# Designing a minibinder against an Npun_F0494 family protein

The site on this Npun_F0494 family protein from Anthocerotibacteraceae posed a problem of mixed chemistry. Leucine, isoleucine and valine side chains shared its helices, strands and loops with arginines and other polar groups, so a binder had to cover nonpolar surface without leaving buried charges unpaired.

Target sequence: MTSLESAIQVRALRALRCVTVTDQALACMVKASIPLADFVGERGQGLGYSRRPVSQLSAEDDLMWLIRVGVLRREVDGQGITDRFRLTPLGLKIYNGLDRTPAHPLEQGYDWLLRRLPY

Starting minibinder, 91 residues: MSLYERFKSLLRRLARGEGSEVNAEELFSNEAYEILSSFSKEELRRIIRRYSKREARRLAEQFYIYADYDKDGENEGVRNLLEALEERVEE

Computed backbone of the complex, before any changes:
């Protein structure tokens, strides 16, 4: 793995630690797309796709950040770009790697920090 | 415009940040892979030499994000392009 490839992956992993989007949402997006509305408010938290209830603007900010770092993309259909989100190939690669790193238990503190420092 | 020139134009637009997600996905079509594989390694270096370090980095990021490892695993043209981009970034 080159230094550039490594830097891109590190940036993507850091972004995933900083957004309210859950591992459960990523797991869902392995097979399907998730609409913006399913990340918002009490619905997003209730579905397990967001760590806490957030406004639409906050959910959009997090999702757009995940697009910028390369984890997600918007789904495209016959009518154009939708408000639904899917994993990129990089996102899938990072998701698979997350399952292999449970030996570093900083994620509990990370979850608490993520709720306090939204992007 | 020839296929060769269309492909070079696409690379340049993406390197300059002028592409959307849809434009980036054009690089990962079977047609684009065939074009990319038709370049020699030295040809790719010559094309990439014209880009700035920032442009080369931006283009490499698009390939690392959107390359379909499950579909083709390791495409020689993609590997050669990424090597040329990495060389350019490190200059």
């Amino acid at each position: 793995m080159t230094s550039l490839e490594s830097a891109i992956q590190v940036r993507a992993l850091r972004a995933l630690r900083c957004v309210t989007v859950t591992d459960q949402a990523l797991a869902c997006m392995v097979k399907a797309s998730i609409p913006l509305a399913d990340f918002v408010g009490e619905r997003g938290q209730g579905l397990g796709y967001s760590r806490r209830p957030v406004s639409q603007l906050s959910a959009e900010d997090d999702l757009m950040w995940l697009i910028r770092v390369g984890v997600l993309r918007r789904e495209v259909d016959g009518q154009g770009i939708t408000d639904r989100f899917r994993l990129t190939p990089l996102g899938l690669k990072i998701y698979n790697g997350l399952d292999r790193t449970p030996a570093h238990p900083l994620e509990q503190g990370y979850d608490w920090l993520l709720r306090r420092l939204p992007y | 415009m020839s296929l060769y020139e269309r492909f070079k134009s696409l690379l340049r637009r993406l390197a300059r940040g002028e592409g959307s997600e849809v434009n980036a996905e054009e690089l990962f079509s079977n047609e684009a892979y065939e074009i990319l594989s038709s370049f020699s390694k030295e040809e790719l270096r010559r094309i990439i030499r014209r880009y700035s370090k920032r442009e080369a980095r931006r283009l490499a990021e698009q390939f690392y994000i959107y390359a379909d490892y499950d579909k083709d695993g390791e495409n020689e043209g993609v590997r050669n392009l990424l090597e040329a981009l990495e060389e350019r970034v490190e200059e």

All structures and changes in binding described here were predicted by computation, and none was measured. Each mutant was made from the best design so far, called the working design, and compared with it. Changes always refer to binder residues.

## E25Q

With E25Q, in binder helix 2, the mutant ranked about level with the starting design and was not kept. E25 had formed a salt bridge with target R73, whereas the neutral glutamine simply rested against that arginine. This charge pair therefore seemed dispensable in the starting design.

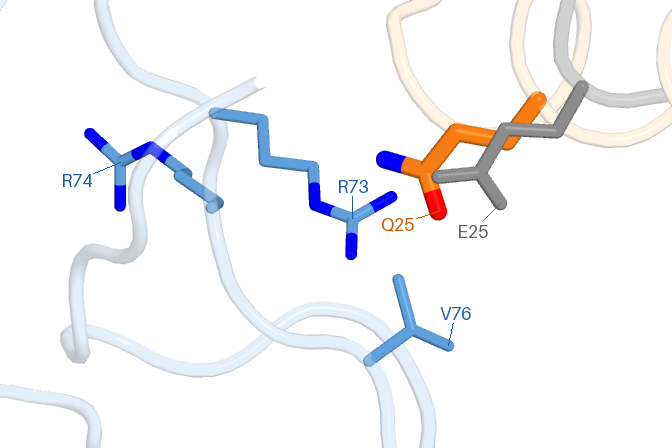
E25Q beside target R73, R74 and V76, with the old side chain in gray, the new one in orange and target residues in blue. In every panel, a dashed line is a polar contact in that particular model; a bond that most other predictions lack is treated as absent in the text.

## A24I/R54E/A67M

A24I/R54E/A67M left the modelled interaction about as strong as before, and the starting design stayed. Positions 24 and 54 made no lasting target contact with either side chain, and loop residue 67 only grazed target P89. Binder Y69 gained contact with target K93 while E25 lost its salt bridge to target R73, shifts that may have offset each other.

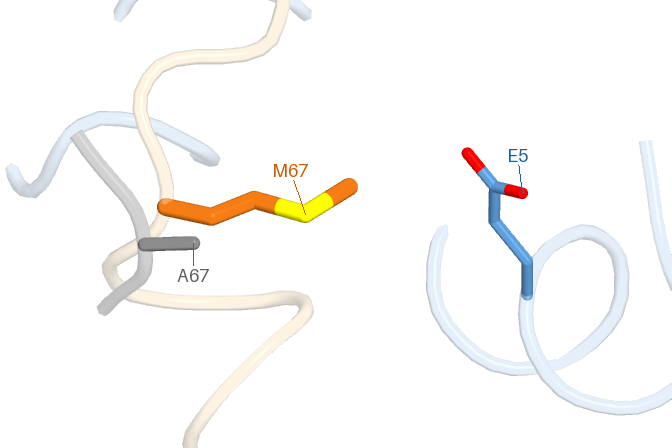
A67M, shown with target E5.

## E21Y/E61W/Y66L

The E21Y/E61W/Y66L mutant scored far below the working design and could not be placed reliably on the target. Previously, E21 had hydrogen-bonded to the backbone of target R74, E61 had paired with target R11, and Y66 had brushed target R73, T88 and P89. Trading both carboxylates for bulky rings plausibly removed polar anchors, but no single change could be blamed.

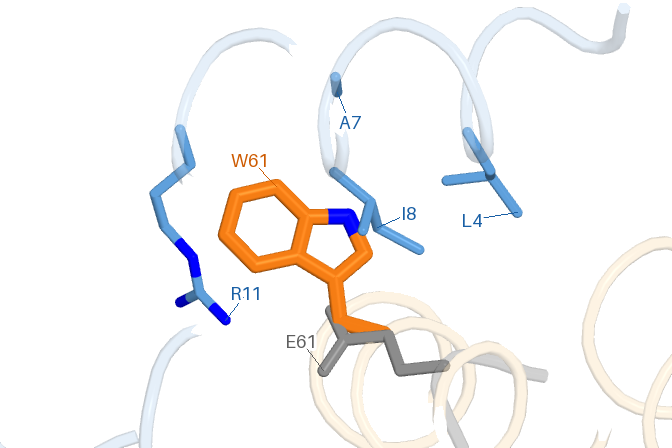
E61W among target L4, A7, I8 and R11.

## E86N

E86N, in helix 7, made little difference to the ranking and was not adopted. The glutamate had hydrogen-bonded to target T2 and lain against T2 and L4, while the shorter asparagine kept only the packing against T2. The lost contacts apparently contributed little.

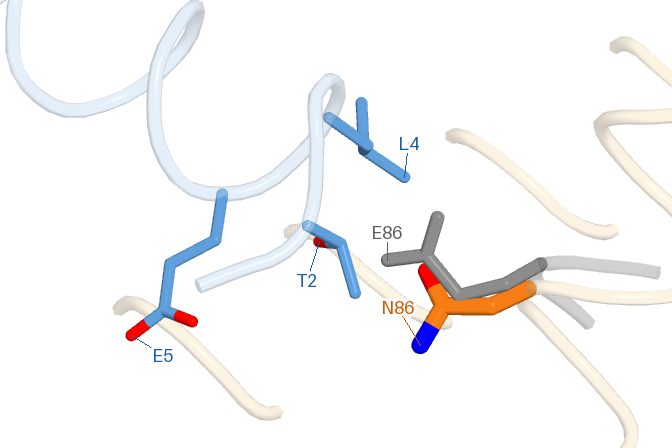
E86N near target T2, L4 and E5.

## A24I/R45E

A24I/R45E ranked better and became the working design. Neither position, in helices 2 and 4 respectively, held a steady target contact before or after. Elsewhere, binder E21 gained packing against target R74 and I81, and binder Y66 settled against target T88. The benefit may have come indirectly from how the binder sat, though the parts played by the two changes were not separated.

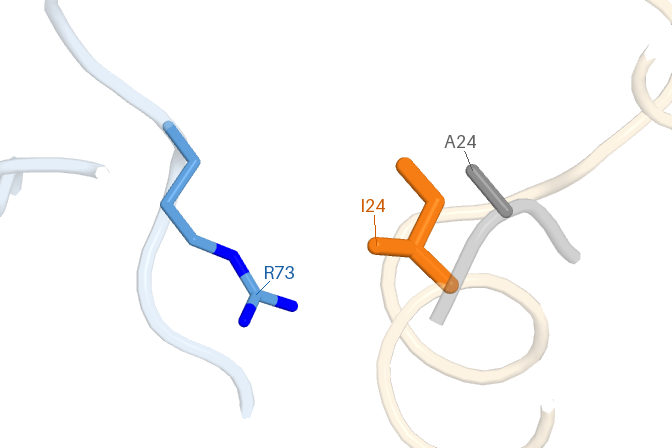
A24I, shown with target R73.

## E18R

The modelled interaction got weaker with E18R, and the change was dropped. Neither side chain at this loop position engaged the target, but nearby binder E21 lost its packing against target R74 and I81. Reversing a charge near the segment that faced the target's arginines may have disturbed its placement.

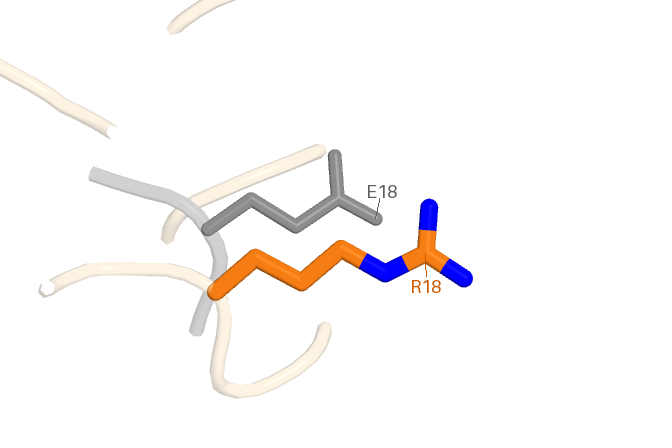
E18R, with no target residue close enough to draw.

## S2D

The S2D mutant scored above the working design and replaced it, so S2D joined A24I/R45E. This loop residue near the binder's N-terminus had no persistent target contact as serine or aspartate. The contacts did not explain the gain.

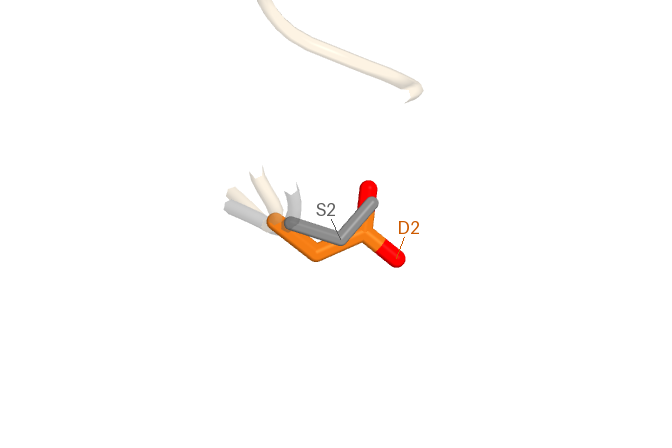
S2D, with no target residue within drawing range.

## E21Y

E21Y on its own ranked far worse and was discarded. In helix 2, the glutamate had lain against target R74 and I81, whereas the tyrosine leaned on target R73 and hydrogen-bonded to it. Binder E25 also lost contact with target V76, and binder R54 lost a hydrogen bond to the backbone of target Y119. A large neutral ring seemed a poor substitute for a carboxylate beside this basic strand, even with a hydrogen bond of its own.

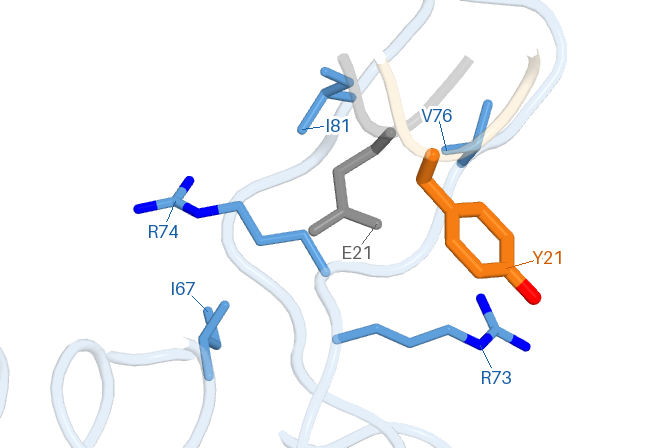
E21Y among target I67, R73, R74, V76 and I81.

## A67M

Tried alone, A67M scored below the working design and was not kept. Methionine, like alanine, only skimmed target P89. Binder Y69 again picked up target K93, but E21 lost its packing with target R74 and I81, and E25 with target V76. The larger loop residue may have shifted the binder at the expense of helix 2.

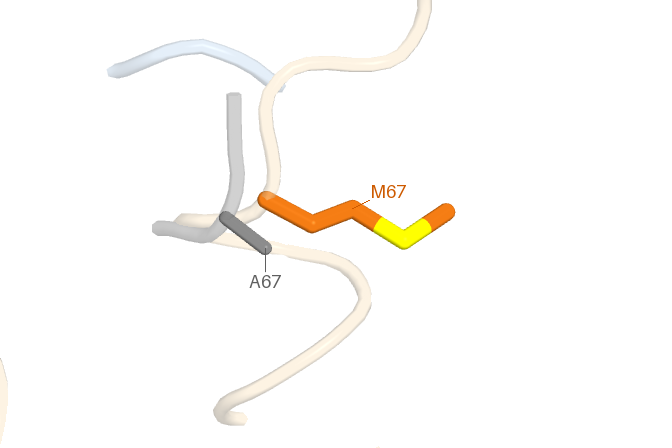
A67M, with no target residue near enough to appear.

## V22L/Y69H/D72V

With V22L/Y69H/D72V the modelled interaction got stronger, and all three changes were carried forward. V22 had scarcely reached target V76 and I81, but the longer leucine packed against both. In helix 6, H69 met target K93, where tyrosine had made no steady contact, while position 72 stayed off the interface. Binder E21 also gained a salt bridge and a backbone hydrogen bond with target R73. Better coverage of the nonpolar target loop was a plausible cause, although this mutant isolated none of the changes.

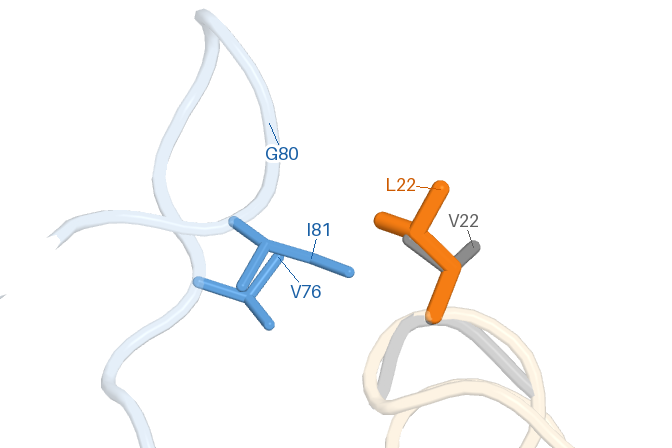
V22L beside target V76, G80 and I81.

## E25D/A60Q/Y64R

E25D/A60Q/Y64R ranked far worse, and no dependable bound arrangement emerged. In the working design, E25 paired with target R73, A60 lightly touched target L4, and Y64 covered target L4, E5 and I8 while hydrogen-bonding to T2. A shorter acid, added bulk at position 60 or a charge in place of the aromatic ring could each have contributed.

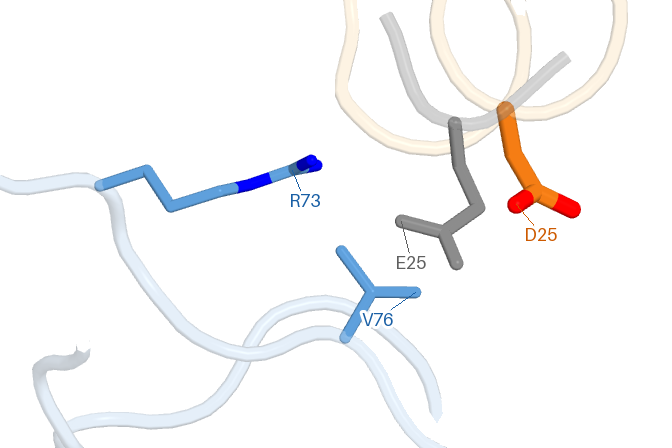
E25D with target R73 and V76, the mutant overlaid on the earlier design's pose.

## E21I/E61Y/I65F

The E21I/E61Y/I65F mutant scored far below the working design. I21 lay against target R73, V76 and I81 but lacked the glutamate's salt bridge and hydrogen bonds. Y61 reached target L4, I8 and Y119 while giving up the charge pair with R11. F65 kept the backbone hydrogen bond to target L90 and touched I8, V69, G70 and L90, but no longer T88. The added nonpolar contact apparently could not make up for the lost polar pairing or the altered fit.

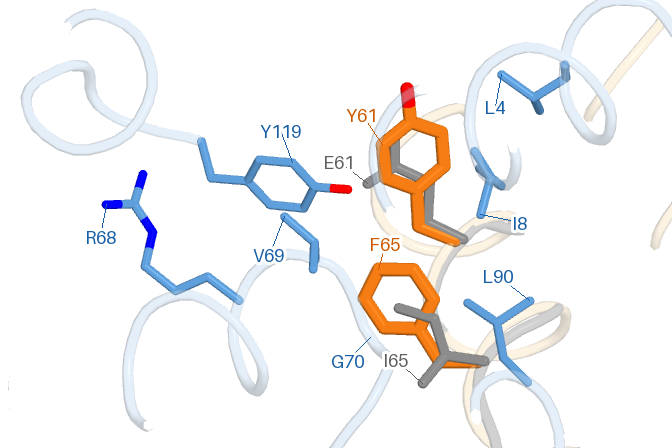
I65F and E61Y among target L4, I8, R68, V69, G70, L90 and Y119.

## H69N

H69N scored about the same, so histidine stayed. H69 had rested against target K93, whereas asparagine lay against target P89 and hydrogen-bonded to its backbone. The two arrangements may have been of similar value, or the position may have mattered little.

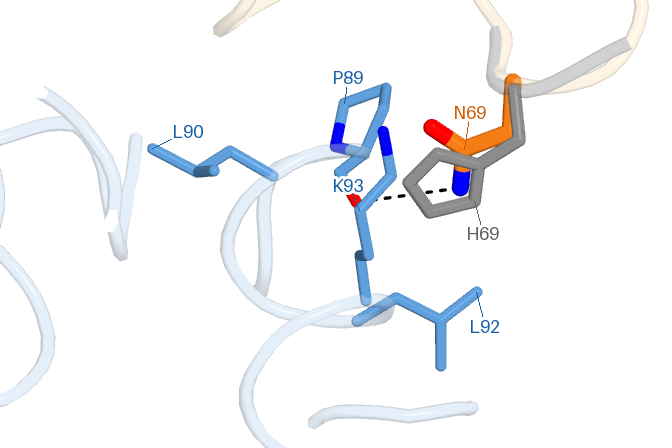
H69N near target P89, L90, L92 and K93.

## E21L/E25R

E21L/E25R made the modelled interaction far weaker and was set aside. Both glutamates had formed salt bridges with target R73. L21 offered only packing against target R74, V76 and I81, R25 just grazed target V76, and binder L22 lost its contact with that valine. Unlike E25Q, this mutant removed both acids and added a positive charge, which probably suited the arginine-bearing strand poorly.

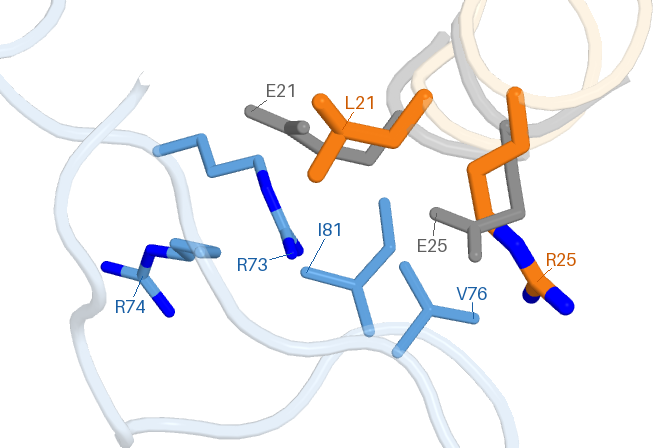
E21L and E25R beside target R73, R74, V76 and I81.

## E21M/R57H/E61L

The E21M/R57H/E61L mutant ranked far worse than the working design. Packing persisted at each position, with M21 against target R73, V76 and I81, H57 against target L4, and L61 against target I8. The salt bridges to target R73 and R11 disappeared, along with the hydrogen bonds of E21. Those polar losses were the likeliest explanation, though a cost from R57H could not be excluded.

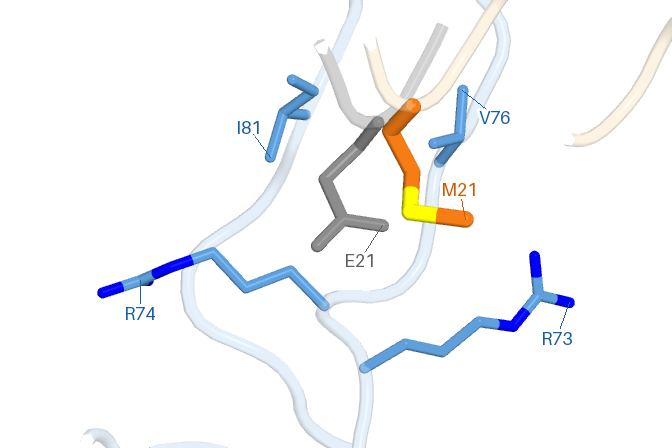
E21M with target R73, R74, V76 and I81.

## L22A/R54E

L22A/R54E scored below the working design and was dropped. Alanine no longer reached target V76 and I81, and E54 lacked the arginine's hydrogen bond to the backbone of target Y119. Binder E21 gained contact with target V76 but lost its bond to the backbone of target R74. The result fitted a useful packing role for L22, although either change could have caused the decline.

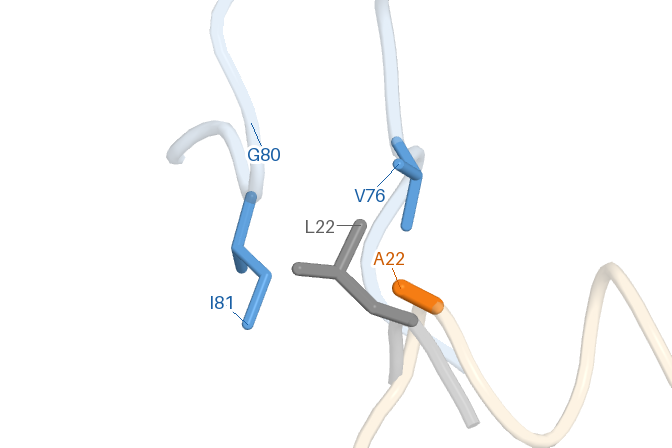
L22A beside target V76, G80 and I81.

## S20G/E21W/E61Q

The modelled interaction became far weaker with S20G/E21W/E61Q, and the working design stood. G20 lost the serine's faint contact with target I81, W21 merely leaned on target R73, and Q61 stayed against target I8 without the salt bridge to R11. Binder L22 also let go of target V76, and E25 no longer paired with target R73. Lost charge and crowding by tryptophan may both have played a part.

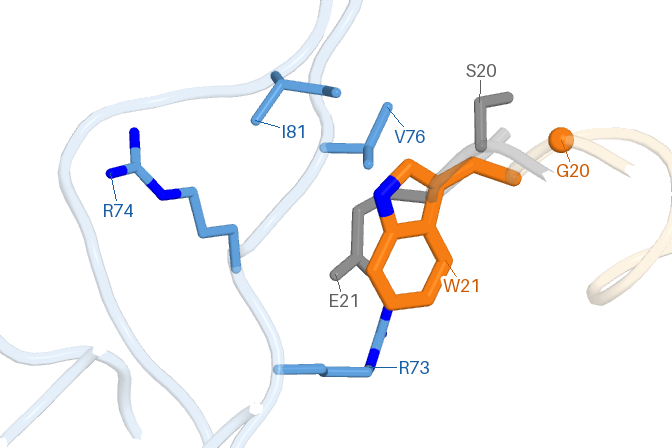
E21W and S20G near target R73, R74, V76 and I81.

## I65L

I65L, in helix 5, ranked far worse, with no trustworthy placement on the target. Isoleucine had fitted against target G70 and T88 while its backbone hydrogen-bonded to that of target L90. Leucine has the same size and similar hydrophobicity but branches one carbon farther out, so the result suggested that exact shape mattered at this close approach.

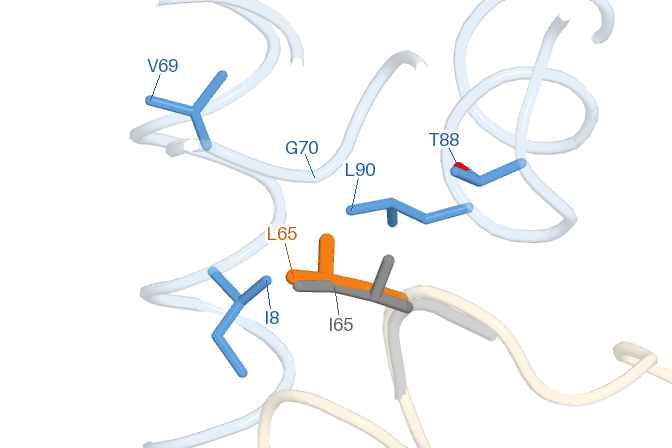
I65L overlaid on the earlier design's pose, with target I8, V69, G70, T88 and L90.

## Y64F/H69Y/E90L

The Y64F/H69Y/E90L mutant ranked worse and was not kept. F64 preserved the packing against target L4, E5 and I8 but, lacking a hydroxyl, lost the hydrogen bond to T2. Y69 touched target K93 as histidine had, and binder position 90 made no steady contact either way. The missing hydrogen bond was the most visible candidate for the loss, but it was not tested alone.

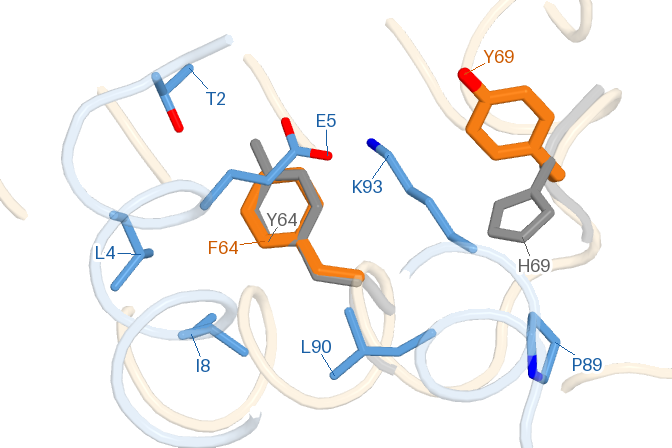
Y64F and H69Y with target T2, L4, E5, I8, P89, L90 and K93.

## S2D/V22L/A24I/R45E/Y69H/D72V

The best design overall carried S2D/V22L/A24I/R45E/Y69H/D72V. It ranked far better than the start, and its interface was predicted with confidence.

Final sequence: MDLYERFKSLLRRLARGEGSELNIEELFSNEAYEILSSFSKEELERIIRRYSKREARRLAEQFYIYADHDKVGENEGVRNLLEALEERVEE

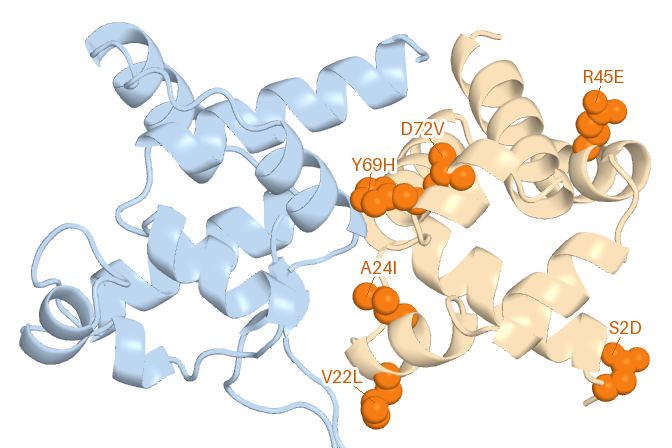
The whole final complex, with the target in pale blue, the binder in pale orange and side chains that differ from the start as orange spheres.

## What the predictions favored

The predictions favored acids facing the target's arginines, with binder E21 at target R73 and the R74 backbone, and binder E61 at target R11. Every mutant that replaced either ranked far worse, although only E21 was changed alone. Binder E25 also paired with target R73, but tolerated glutamine in the starting design.

Around these charges, the preferred side chains were closely fitted and largely nonpolar: isoleucine at 65 against target G70 and T88, leucine at 22 against target V76 and I81, and tyrosine at 64 over target L4 and I8 with a hydrogen bond to T2. The evidence was direct for I65 and came from combined changes for the others. Positions 69 and 86 each accepted asparagine, and some gains arose away from the interface.

The changes to avoid, according to the predictions, were swapping E21 or E61 for hydrophobic or aromatic residues, reshaping I65 even to leucine, and introducing E18R or A67M in the loops beside the contacting helices.